Researcher: How can a nanobody cover a site that mixes greasy side chains with polar and charged ones, without stranding groups that need a hydrogen-bonding partner? The target is a DUF721 domain-containing protein from Candidatus Curtissbacteria, possibly just one domain of it.

Target sequence: MFRPVGSLIGNLHLRSKSQDVILALQVKRIAQEQIAKTVRDLPQEAIAQIKVKSFSNGQLTILAPTLISLELKMRSEGLKDQINRAFGEEIIKKIVFRVK

Starting nanobody: QVQLQESGGGLVQPGGSLRLSCAASGFTLSDYMMRWYRQAPGEEREFVAFIISITGITNYADSVKGRFTISRDNGKNTLYLQMNSLKPEDTAVYFCVARLSSSNRSWGQGTQVTVSS

Folding the sequences together gives this model.
């Protein structure tokens, strides 16, 4: 099984500010890769407009134009699962889409 | 039964090297994000390094970057921490960690590393 369900290690007195920053950068990087794979059926110009804005407290924020955001929202459960599987931990708890 | 067992710690002089091992049983190590932490006497546990499941991308705390290397051998179901150019401030108990579910995390018992002149 590639999908663990769990809380962040920080709840276990293991959080550090440097780990949180490093992890957020990797989440954004992996999310961009998984988004591109999930929507590879879209034109490259459309894919290029998708930006991963931030990750904090299990929430991933994605910016895209309205029509692209709607498409991503329809695929959001699958996208969340793919990102978490790539990490090997439930890193993403919620994806929020914002129109840019 | 999920278990993690650290080994390879010991006494070493400054500038020396050690390789820690973390043998996993009861689960496939490469399916999970794996981490090393350490705890010096009187201190809170400190992040050392992680390796991401699918991509194998590694990251390190600034204090060990360039000196330590996290790796894994999927055939042996084992995680490693290669520690080079060891310093007295690296003295700690080192733990490997996997988070397998929301209520089930797996920790080893730790292995002591002592760097002393």
């Amino acid at each position: 099984m590639f999908r663990p369900v769990g809380s962040l290690i920080g709840n276990l007195h293991l959080r550090s500010k440097s780990q949180d920053v490093i992890l957020a950068l990797q989440v954004k990087r992996i999310a961009q890769e998984q988004i591109a794979k999930t929507v590879r059926d879209l034109p490259q110009e459309a894919i290029a407009q998708i930006k991963v804005k931030s990750f904090s407290n299990g929430q991933l924020t994605i910016l895209a134009p309205t029509l692209i955001s709607l498409e991503l929202k329809m695929r959001s459960e699958g996208l969340k699962d793919q990102i978490n599987r790539a990490f090997g931990e439930e890193i993403i708890k919620k994806i929020v889409f914002r129109v840019k | 039964q999920v278990q993690l067992q650290e080994s390879g710690g010991g006494l070493v002089q400054p500038g020396g090297s050690l390789r820690l091992s973390c043998a996993a049983s009861g689960f496939t190590l490469s399916d999970y994000m794996m981490r090393w932490y350490r705890q010096a006497p009187g201190e809170e546990r400190e992040f050392v390094a992680f390796i991401i499941s699918i991509t194998g991308i590694t990251n390190y705390a600034d204090s060990v970057k360039g000196r330590f290397t996290i790796s894994r051998d999927n055939g042996k179901n084992t995680l490693y921490l290669q520690m080079n150019s060891l310093k007295p401030e690296d003295t700690a108990v080192y733990f490997c960690v996997a988070r397998l579910s929301s209520s089930n995390r797996s920790w080893g018992q730790g292995t002591q590393v002592t760097v002393s002149s």

Modeller: Every structure and binding outcome here is computed, and none is measured. Numbering runs sequentially along each chain, not by an antibody scheme. Swaps are always in the binder, and each variant is compared with the parent sequence, the best design so far.

Researcher: Take phenylalanine in place of Ser53 and valine in place of Ile57, both in CDR2. Ser53 forms a backbone hydrogen bond with target Phe87, while Ile57 grazes target Gln26, Arg29 and Ile30. Does this variant hold on more tightly?

Modeller: Seemingly not; its predicted grip loosens sharply, and no reliable pose emerges. A bulky ring might disturb the backbone pairing, but either swap could be responsible.

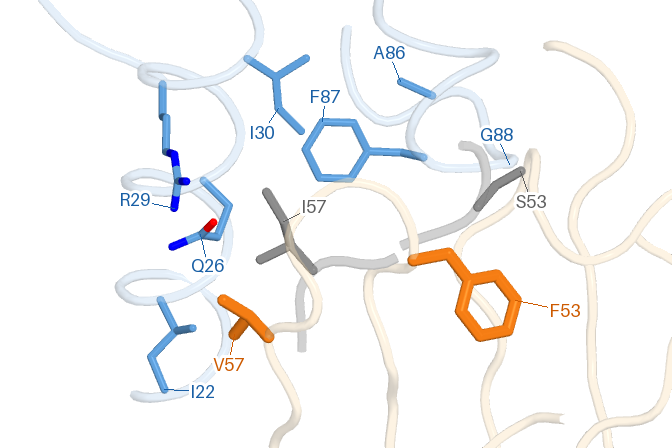
Phe53 and Val57 near target Gln26, Ile30 and Phe87, with old side chains gray, new ones orange and target residues blue. In every panel, a dashed line is a polar contact in that particular model; some don't hold up in repeat predictions, and the text doesn't count them.

Researcher: Explain what tyrosine in place of Arg99 and threonine in place of Ser102 do to binding. In CDR3, Arg99 forms a salt bridge with target Glu89, and Ser102 has no stable contact.

Modeller: They greatly impair predicted binding, leaving the placement uncertain. Tyrosine cannot supply arginine's positive charge, which is a plausible cause.

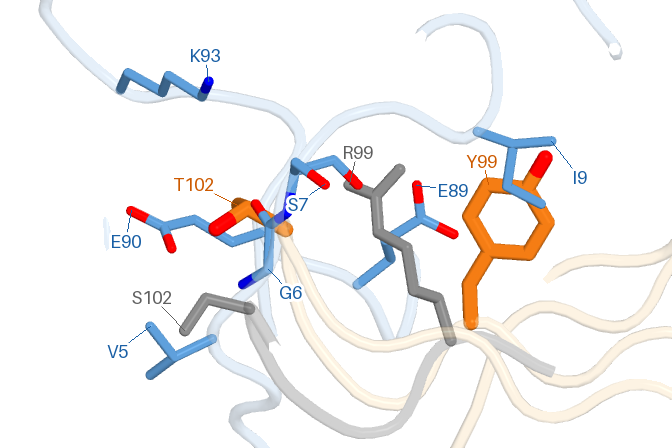
Tyr99 and Thr102 overlaid on the parent pose near target Glu89 and Lys93.

Researcher: Binder Asp31, in CDR1, only brushes target Gly88. Does leucine in its place, with tyrosine in place of the unengaged Ser102, impair binding?

Modeller: Yes, predicted binding is severely impaired, with no convincing complex. The sparse original contacts don't explain why.

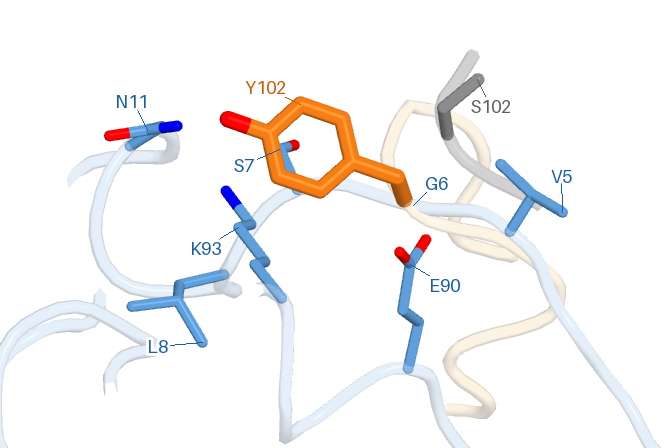
Tyr102 overlaid on the parent pose near target Ser7, Glu90 and Lys93.

Researcher: In what direction, if any, would threonine in place of Ile57 and leucine in place of Arg105 move binding? Ile57 grazes the target, and Arg105 in CDR3 has no lasting partner.

Modeller: Upward, in the prediction. The pose shifts, and Leu105 rests against target Leu12 and Leu14. Binder Arg35 and Val97 also reach Leu14, and binder Phe50 reaches target Gln19, while Thr57 remains peripheral. Burying leucine against leucines probably helps, though the swaps aren't separated. Both enter the parent sequence.

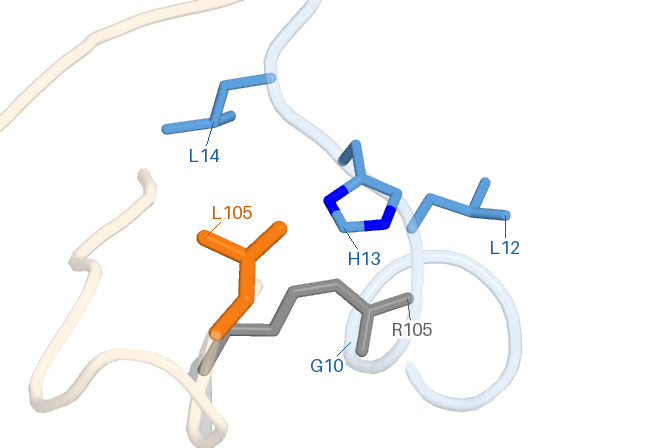
Leu105 beside target Leu12, His13 and Leu14, with the earlier binder overlaid on the new pose.

Researcher: In CDR1, Met33 lies against target Phe87 and Glu89, and makes backbone hydrogen bonds to Phe87 and Gly88. With asparagine in its place, is the hold tighter?

Modeller: Seemingly not; the modelled hold is far weaker, with no settled pose. Asparagine has the same backbone groups, so the likely loss is methionine's long, nonpolar side chain.

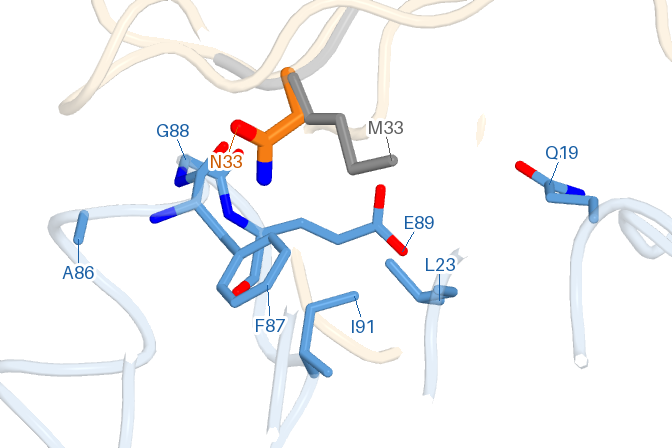
Asn33 overlaid on the parent pose near target Leu23, Phe87 and Glu89.

Researcher: Explain the effect of leucine in place of Ile52 and tyrosine in place of Leu105. Ile52 touches target Phe87, and Leu105 touches target Leu12 and Leu14.

Modeller: They badly impair computed binding, and no dependable pose remains. Both contacts stay largely hydrophobic, so shape may matter, but the blame can't be divided.

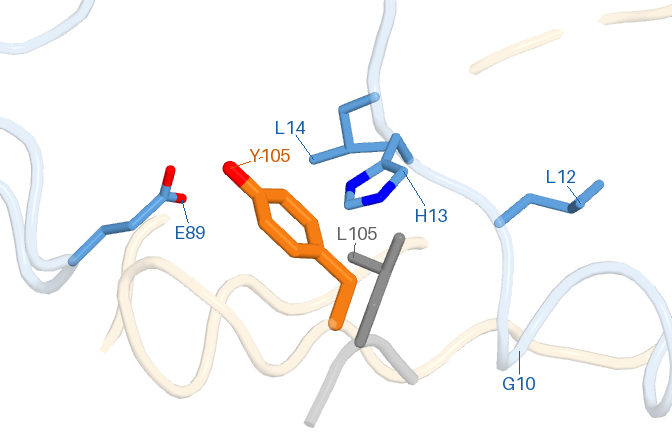
Tyr105 overlaid on the parent pose near target Leu12 and Leu14.

Researcher: Ser106 in CDR3 has no consistent target contact. Does arginine in its place impair binding?

Modeller: No; predicted binding is left about the same. Arginine finds no steady partner either, so its charge apparently adds little. The parent sequence keeps serine.

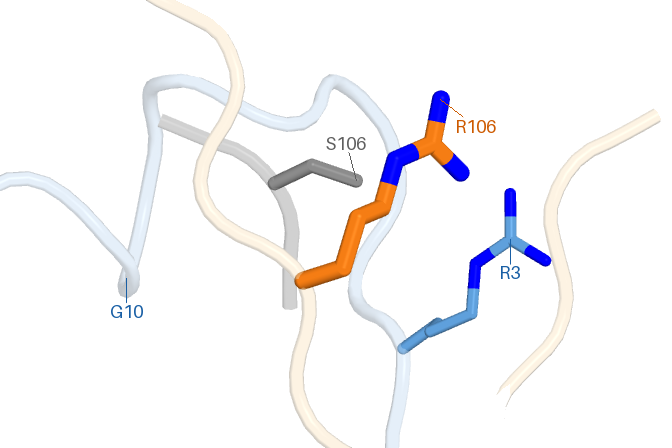
Arg106 with target Arg3 and Gly10.

Researcher: Which way, if any, would serine in place of Asn59 move binding? That CDR2 asparagine sits against target Ile22 and Gln26.

Modeller: Upward, as modelled. Serine touches both only lightly. Binder Phe50 gains contact with Gln26, while binder Trp107 loses target Ile9. The smaller side chain may let the target's helix settle against Phe50. Ser59 is carried forward.

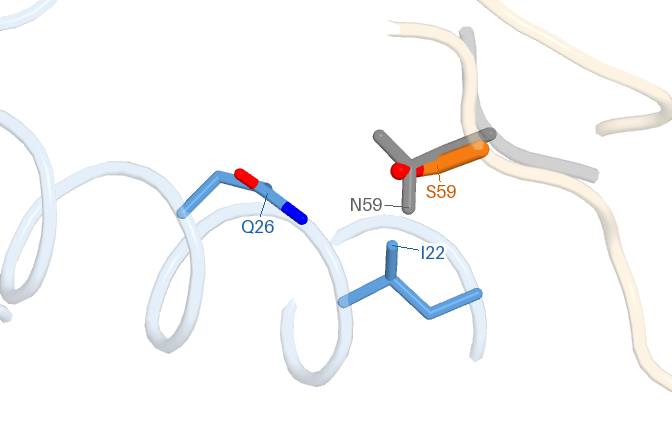
Ser59 beside target Ile22 and Gln26.

Researcher: Consider lysine in place of Ser53 and arginine in place of Thr55. Ser53 has its backbone bond to target Phe87, and Thr55 has no regular contact. Does this variant grip more tightly?

Modeller: Seemingly yes, by the prediction. Lys53 makes backbone hydrogen bonds to target Ala86 and Phe87 and lies against Gly88. Arg55 forms a salt bridge with target Glu33. Fuller backbone pairing and complementary charge could each contribute, and both swaps join the parent sequence.

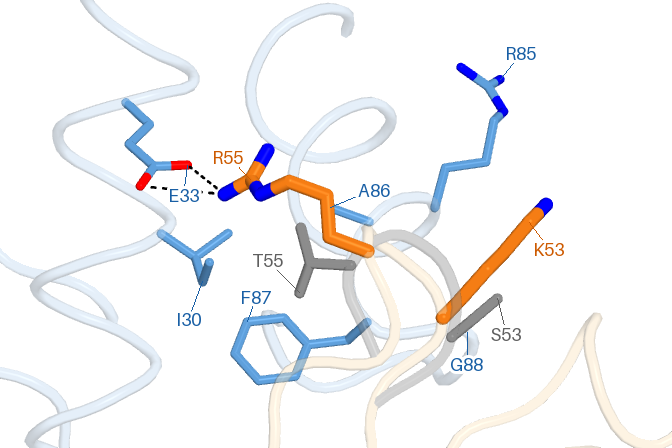
Lys53 and Arg55 with target Glu33, Ala86, Phe87 and Gly88.

Researcher: Explain what serine in place of Met33 and alanine in place of Ser103 do. Met33 still covers target Phe87 and Glu89, while Ser103 has no stable partner.

Modeller: They strongly impair predicted binding, and the pose becomes uncertain. As with asparagine, a short polar residue at 33 probably sacrifices packing, although Ala103 could contribute.

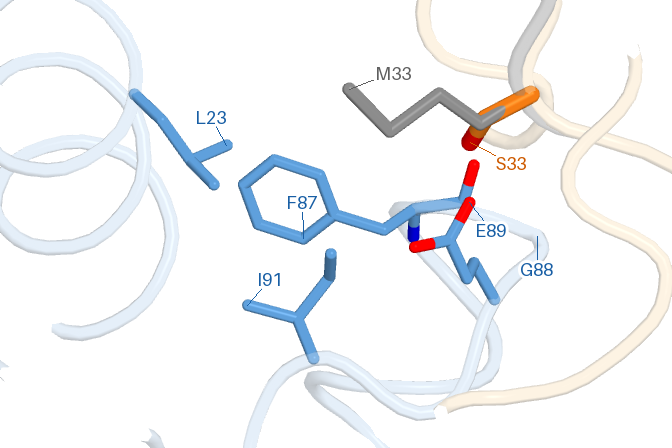
Ser33 overlaid on the parent pose near target Phe87 and Glu89.

Researcher: Does threonine in place of Arg55, with serine in place of Leu105, impair binding? Arg55 pairs with target Glu33, and Leu105 now meets target Leu12, His13 and Leu14.

Modeller: Yes, computed binding is heavily impaired. The salt bridge disappears, and Ser105 merely skims target Ser7, Gly10, Asn11 and Leu14. Binder Arg99 loses a hydrogen bond to the Leu12 backbone. Binder Thr57 gains one to target Arg29, apparently too little to offset losing both charge pairing and hydrophobic contact.

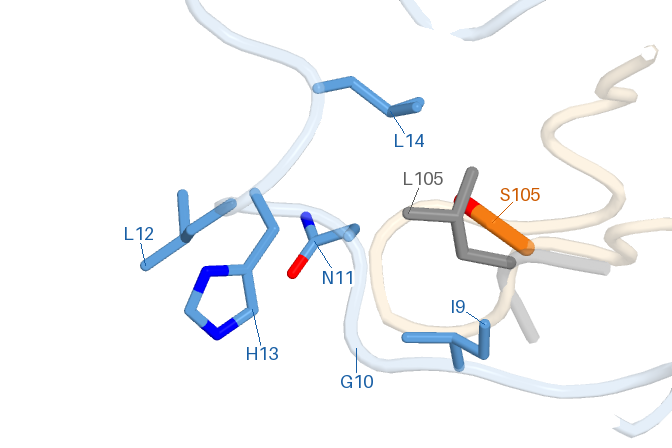
Ser105 near target Gly10, Asn11, Leu12 and Leu14.

Researcher: Where would leucine in place of Phe50 and methionine in place of Ile54 send binding? Phe50 spans target Gln19, Ile22, Leu23 and Gln26. Ile54 touches target Ala86 and bonds to it backbone to backbone.

Modeller: Steeply downward in the model, with no credible pose. Leucine may cover too little of the helix, or flexible methionine may support the backbone pairing less well.

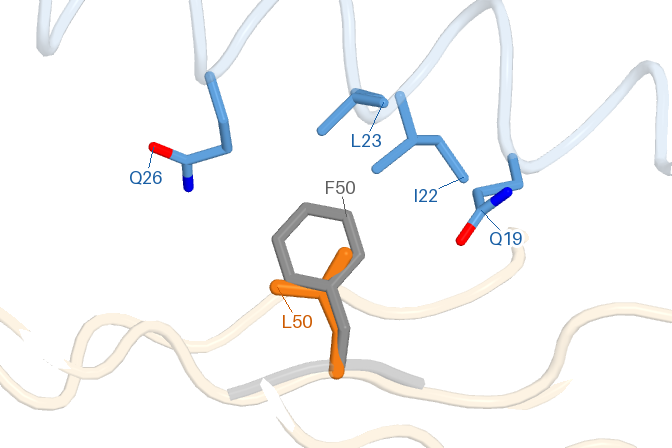
Leu50 overlaid on the parent pose near target Gln19, Ile22, Leu23 and Gln26.

Researcher: Is the hold tighter with histidine in place of Tyr32 and leucine in place of Arg99? Tyr32 brushes target Phe87 and Gly88. Arg99 lies against target Glu89 and hydrogen-bonds to the backbone of target Leu12.

Modeller: Seemingly not; the predicted grip is much looser and the placement unresolved. Leucine's side chain offers neither a hydrogen bond nor a charge, though His32 may also matter.

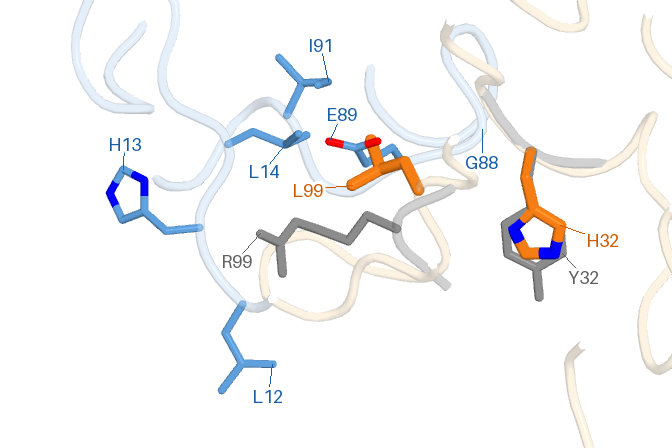
Leu99 and His32 overlaid on the parent pose near target Leu12, Gly88 and Glu89.

Researcher: Explain the effect of lysine in place of Ser59 and tryptophan in place of Arg99. In this parent sequence Ser59 hydrogen-bonds to target Gln26, and Arg99 links target Leu12 and Glu89.

Modeller: They sharply impair modelled binding, giving no trustworthy pose. Lysine may crowd the helix, and tryptophan lacks arginine's charge and flexibility. Every replacement of Arg99 so far has fared poorly, but always alongside another swap.

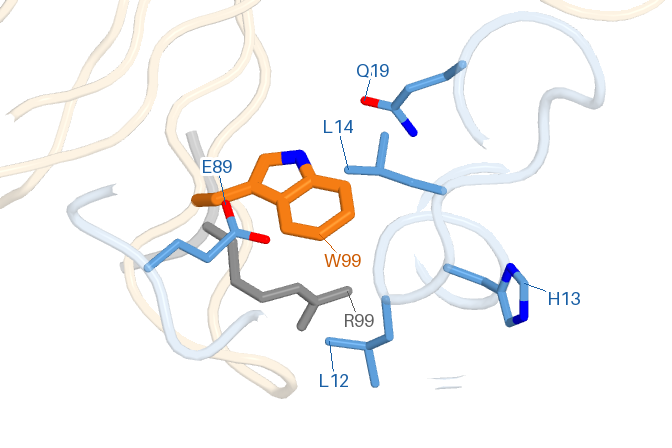
Trp99 overlaid on the parent pose near target Leu12, Leu14 and Glu89.

Researcher: Does valine in place of Asp31, with threonine in place of Ser59, impair binding? Asp31 grazes target Gly88, and Ser59 bonds to target Gln26.

Modeller: Yes, predicted binding is greatly impaired, with no clear pose. Threonine keeps the hydroxyl, but its methyl group might not fit. Alternatively, a greasy residue at 31 may be unwelcome, as the earlier leucine also suggests.

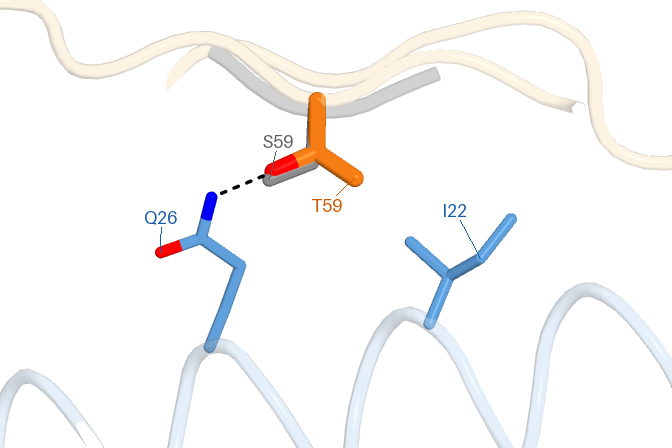
Thr59 with target Ile22 and Gln26.

Researcher: In what direction would serine in place of Ile54 and isoleucine in place of Thr57 move binding? Ile54 sits on target Ala86, and Thr57 just reaches target Gln26.

Modeller: Far downward, as computed, without a well-defined complex. Isoleucine at 57 was compatible with the starting pose, so I suspect lost packing at 54, though that isn't isolated.

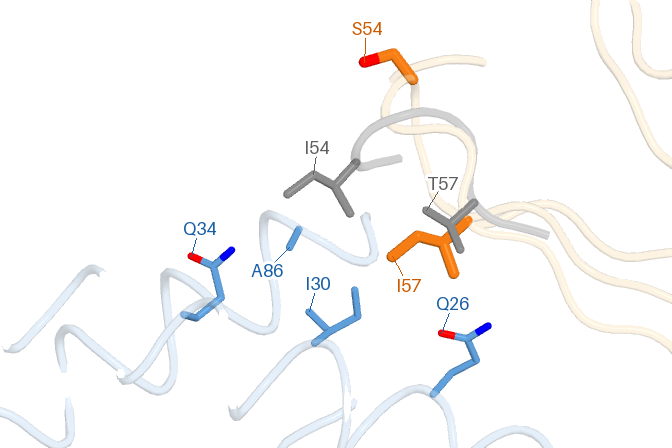
Ser54 and Ile57 overlaid on the parent pose near target Gln26, Ile30 and Ala86.

Researcher: What about tyrosine in place of Leu105 on its own, where leucine meets target Leu12, His13 and Leu14? Does it hold on more tightly?

Modeller: Seemingly not; the predicted grip weakens greatly. Tyr105 makes no lasting contact. Binder Arg35 and Tyr37 lose target Leu14, Arg35 loses its hydrogen bond to target Gln19, and binder Arg99 comes near the like-charged target Lys93. The ring probably fits poorly where leucine nestles, unsettling its neighbours. It could also account for the earlier result with Leu52.

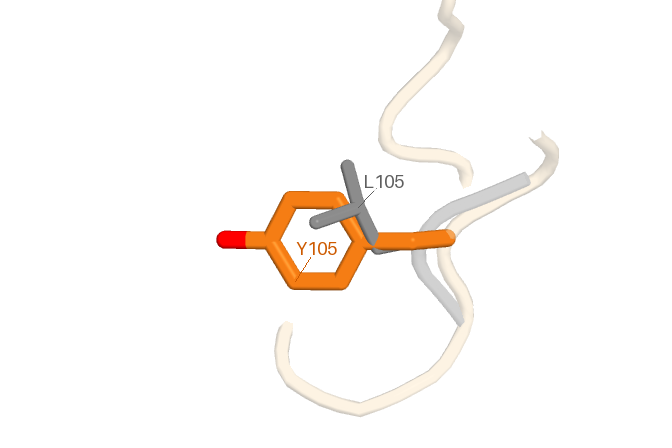
Tyr105, with the parent binder overlaid on the variant's pose.

Researcher: Explain what tryptophan in place of Lys53 does. The lysine touches target Gly88 and pairs its backbone with target Ala86 and Phe87.

Modeller: It severely impairs predicted binding, and no secure pose is found. Serine and lysine both allow backbone pairing here, whereas this variant and the one with phenylalanine suggest that large rings obstruct it.

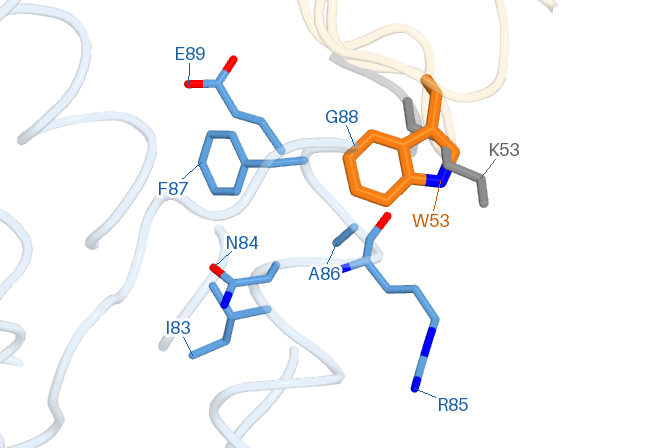
Trp53 overlaid on the parent pose near target Ala86, Phe87 and Gly88.

Researcher: Which design is best overall?

Modeller: The one carrying Lys53, Arg55, Thr57, Ser59 and Leu105. It is predicted to bind far better than the start, with a confidently modelled interface.

Final nanobody: QVQLQESGGGLVQPGGSLRLSCAASGFTLSDYMMRWYRQAPGEEREFVAFIIKIRGTTSYADSVKGRFTISRDNGKNTLYLQMNSLKPEDTAVYFCVARLSSSNLSWGQGTQVTVSS

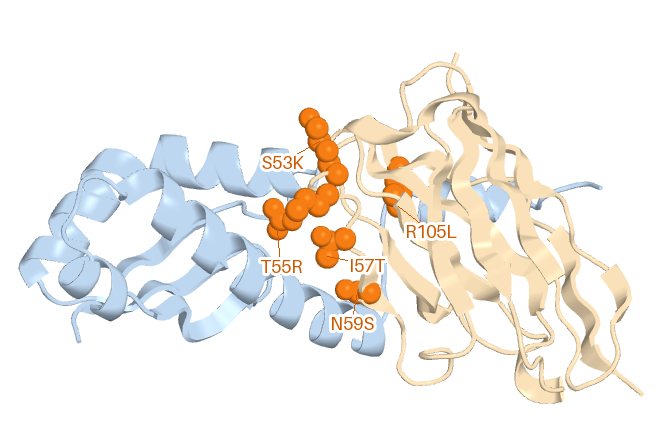
The whole final complex, with the target pale blue, the binder pale orange and side chains that differ from the start as orange spheres.

Researcher: What does this target want from a binder?

Modeller: The predictions favor backbone pairing with target Ala86, Phe87 and Gly88 through binder Met33, Lys53 and Ile54, with nonpolar support from Met33, Ile52 and Ile54. They favor a compact aliphatic side chain at binder 105 against target Leu12 and Leu14, and binder Phe47, Phe50 and a small Ser59 along the target helix from Gln19 to Gln26.

Positive side chains suit the target's acids: binder Arg55 for Glu33, and Arg35 and Arg99 for Glu89. Binder Arg35 and Tyr37 also supply hydrogen bonds to target Gln19.

The clearest things to avoid are asparagine at binder 33, tryptophan at 53 and tyrosine at 105, each tested alone. Paired swaps argue less firmly against replacing Arg99, Phe50 or Ile54, enlarging Ser59, or making Asp31 greasy.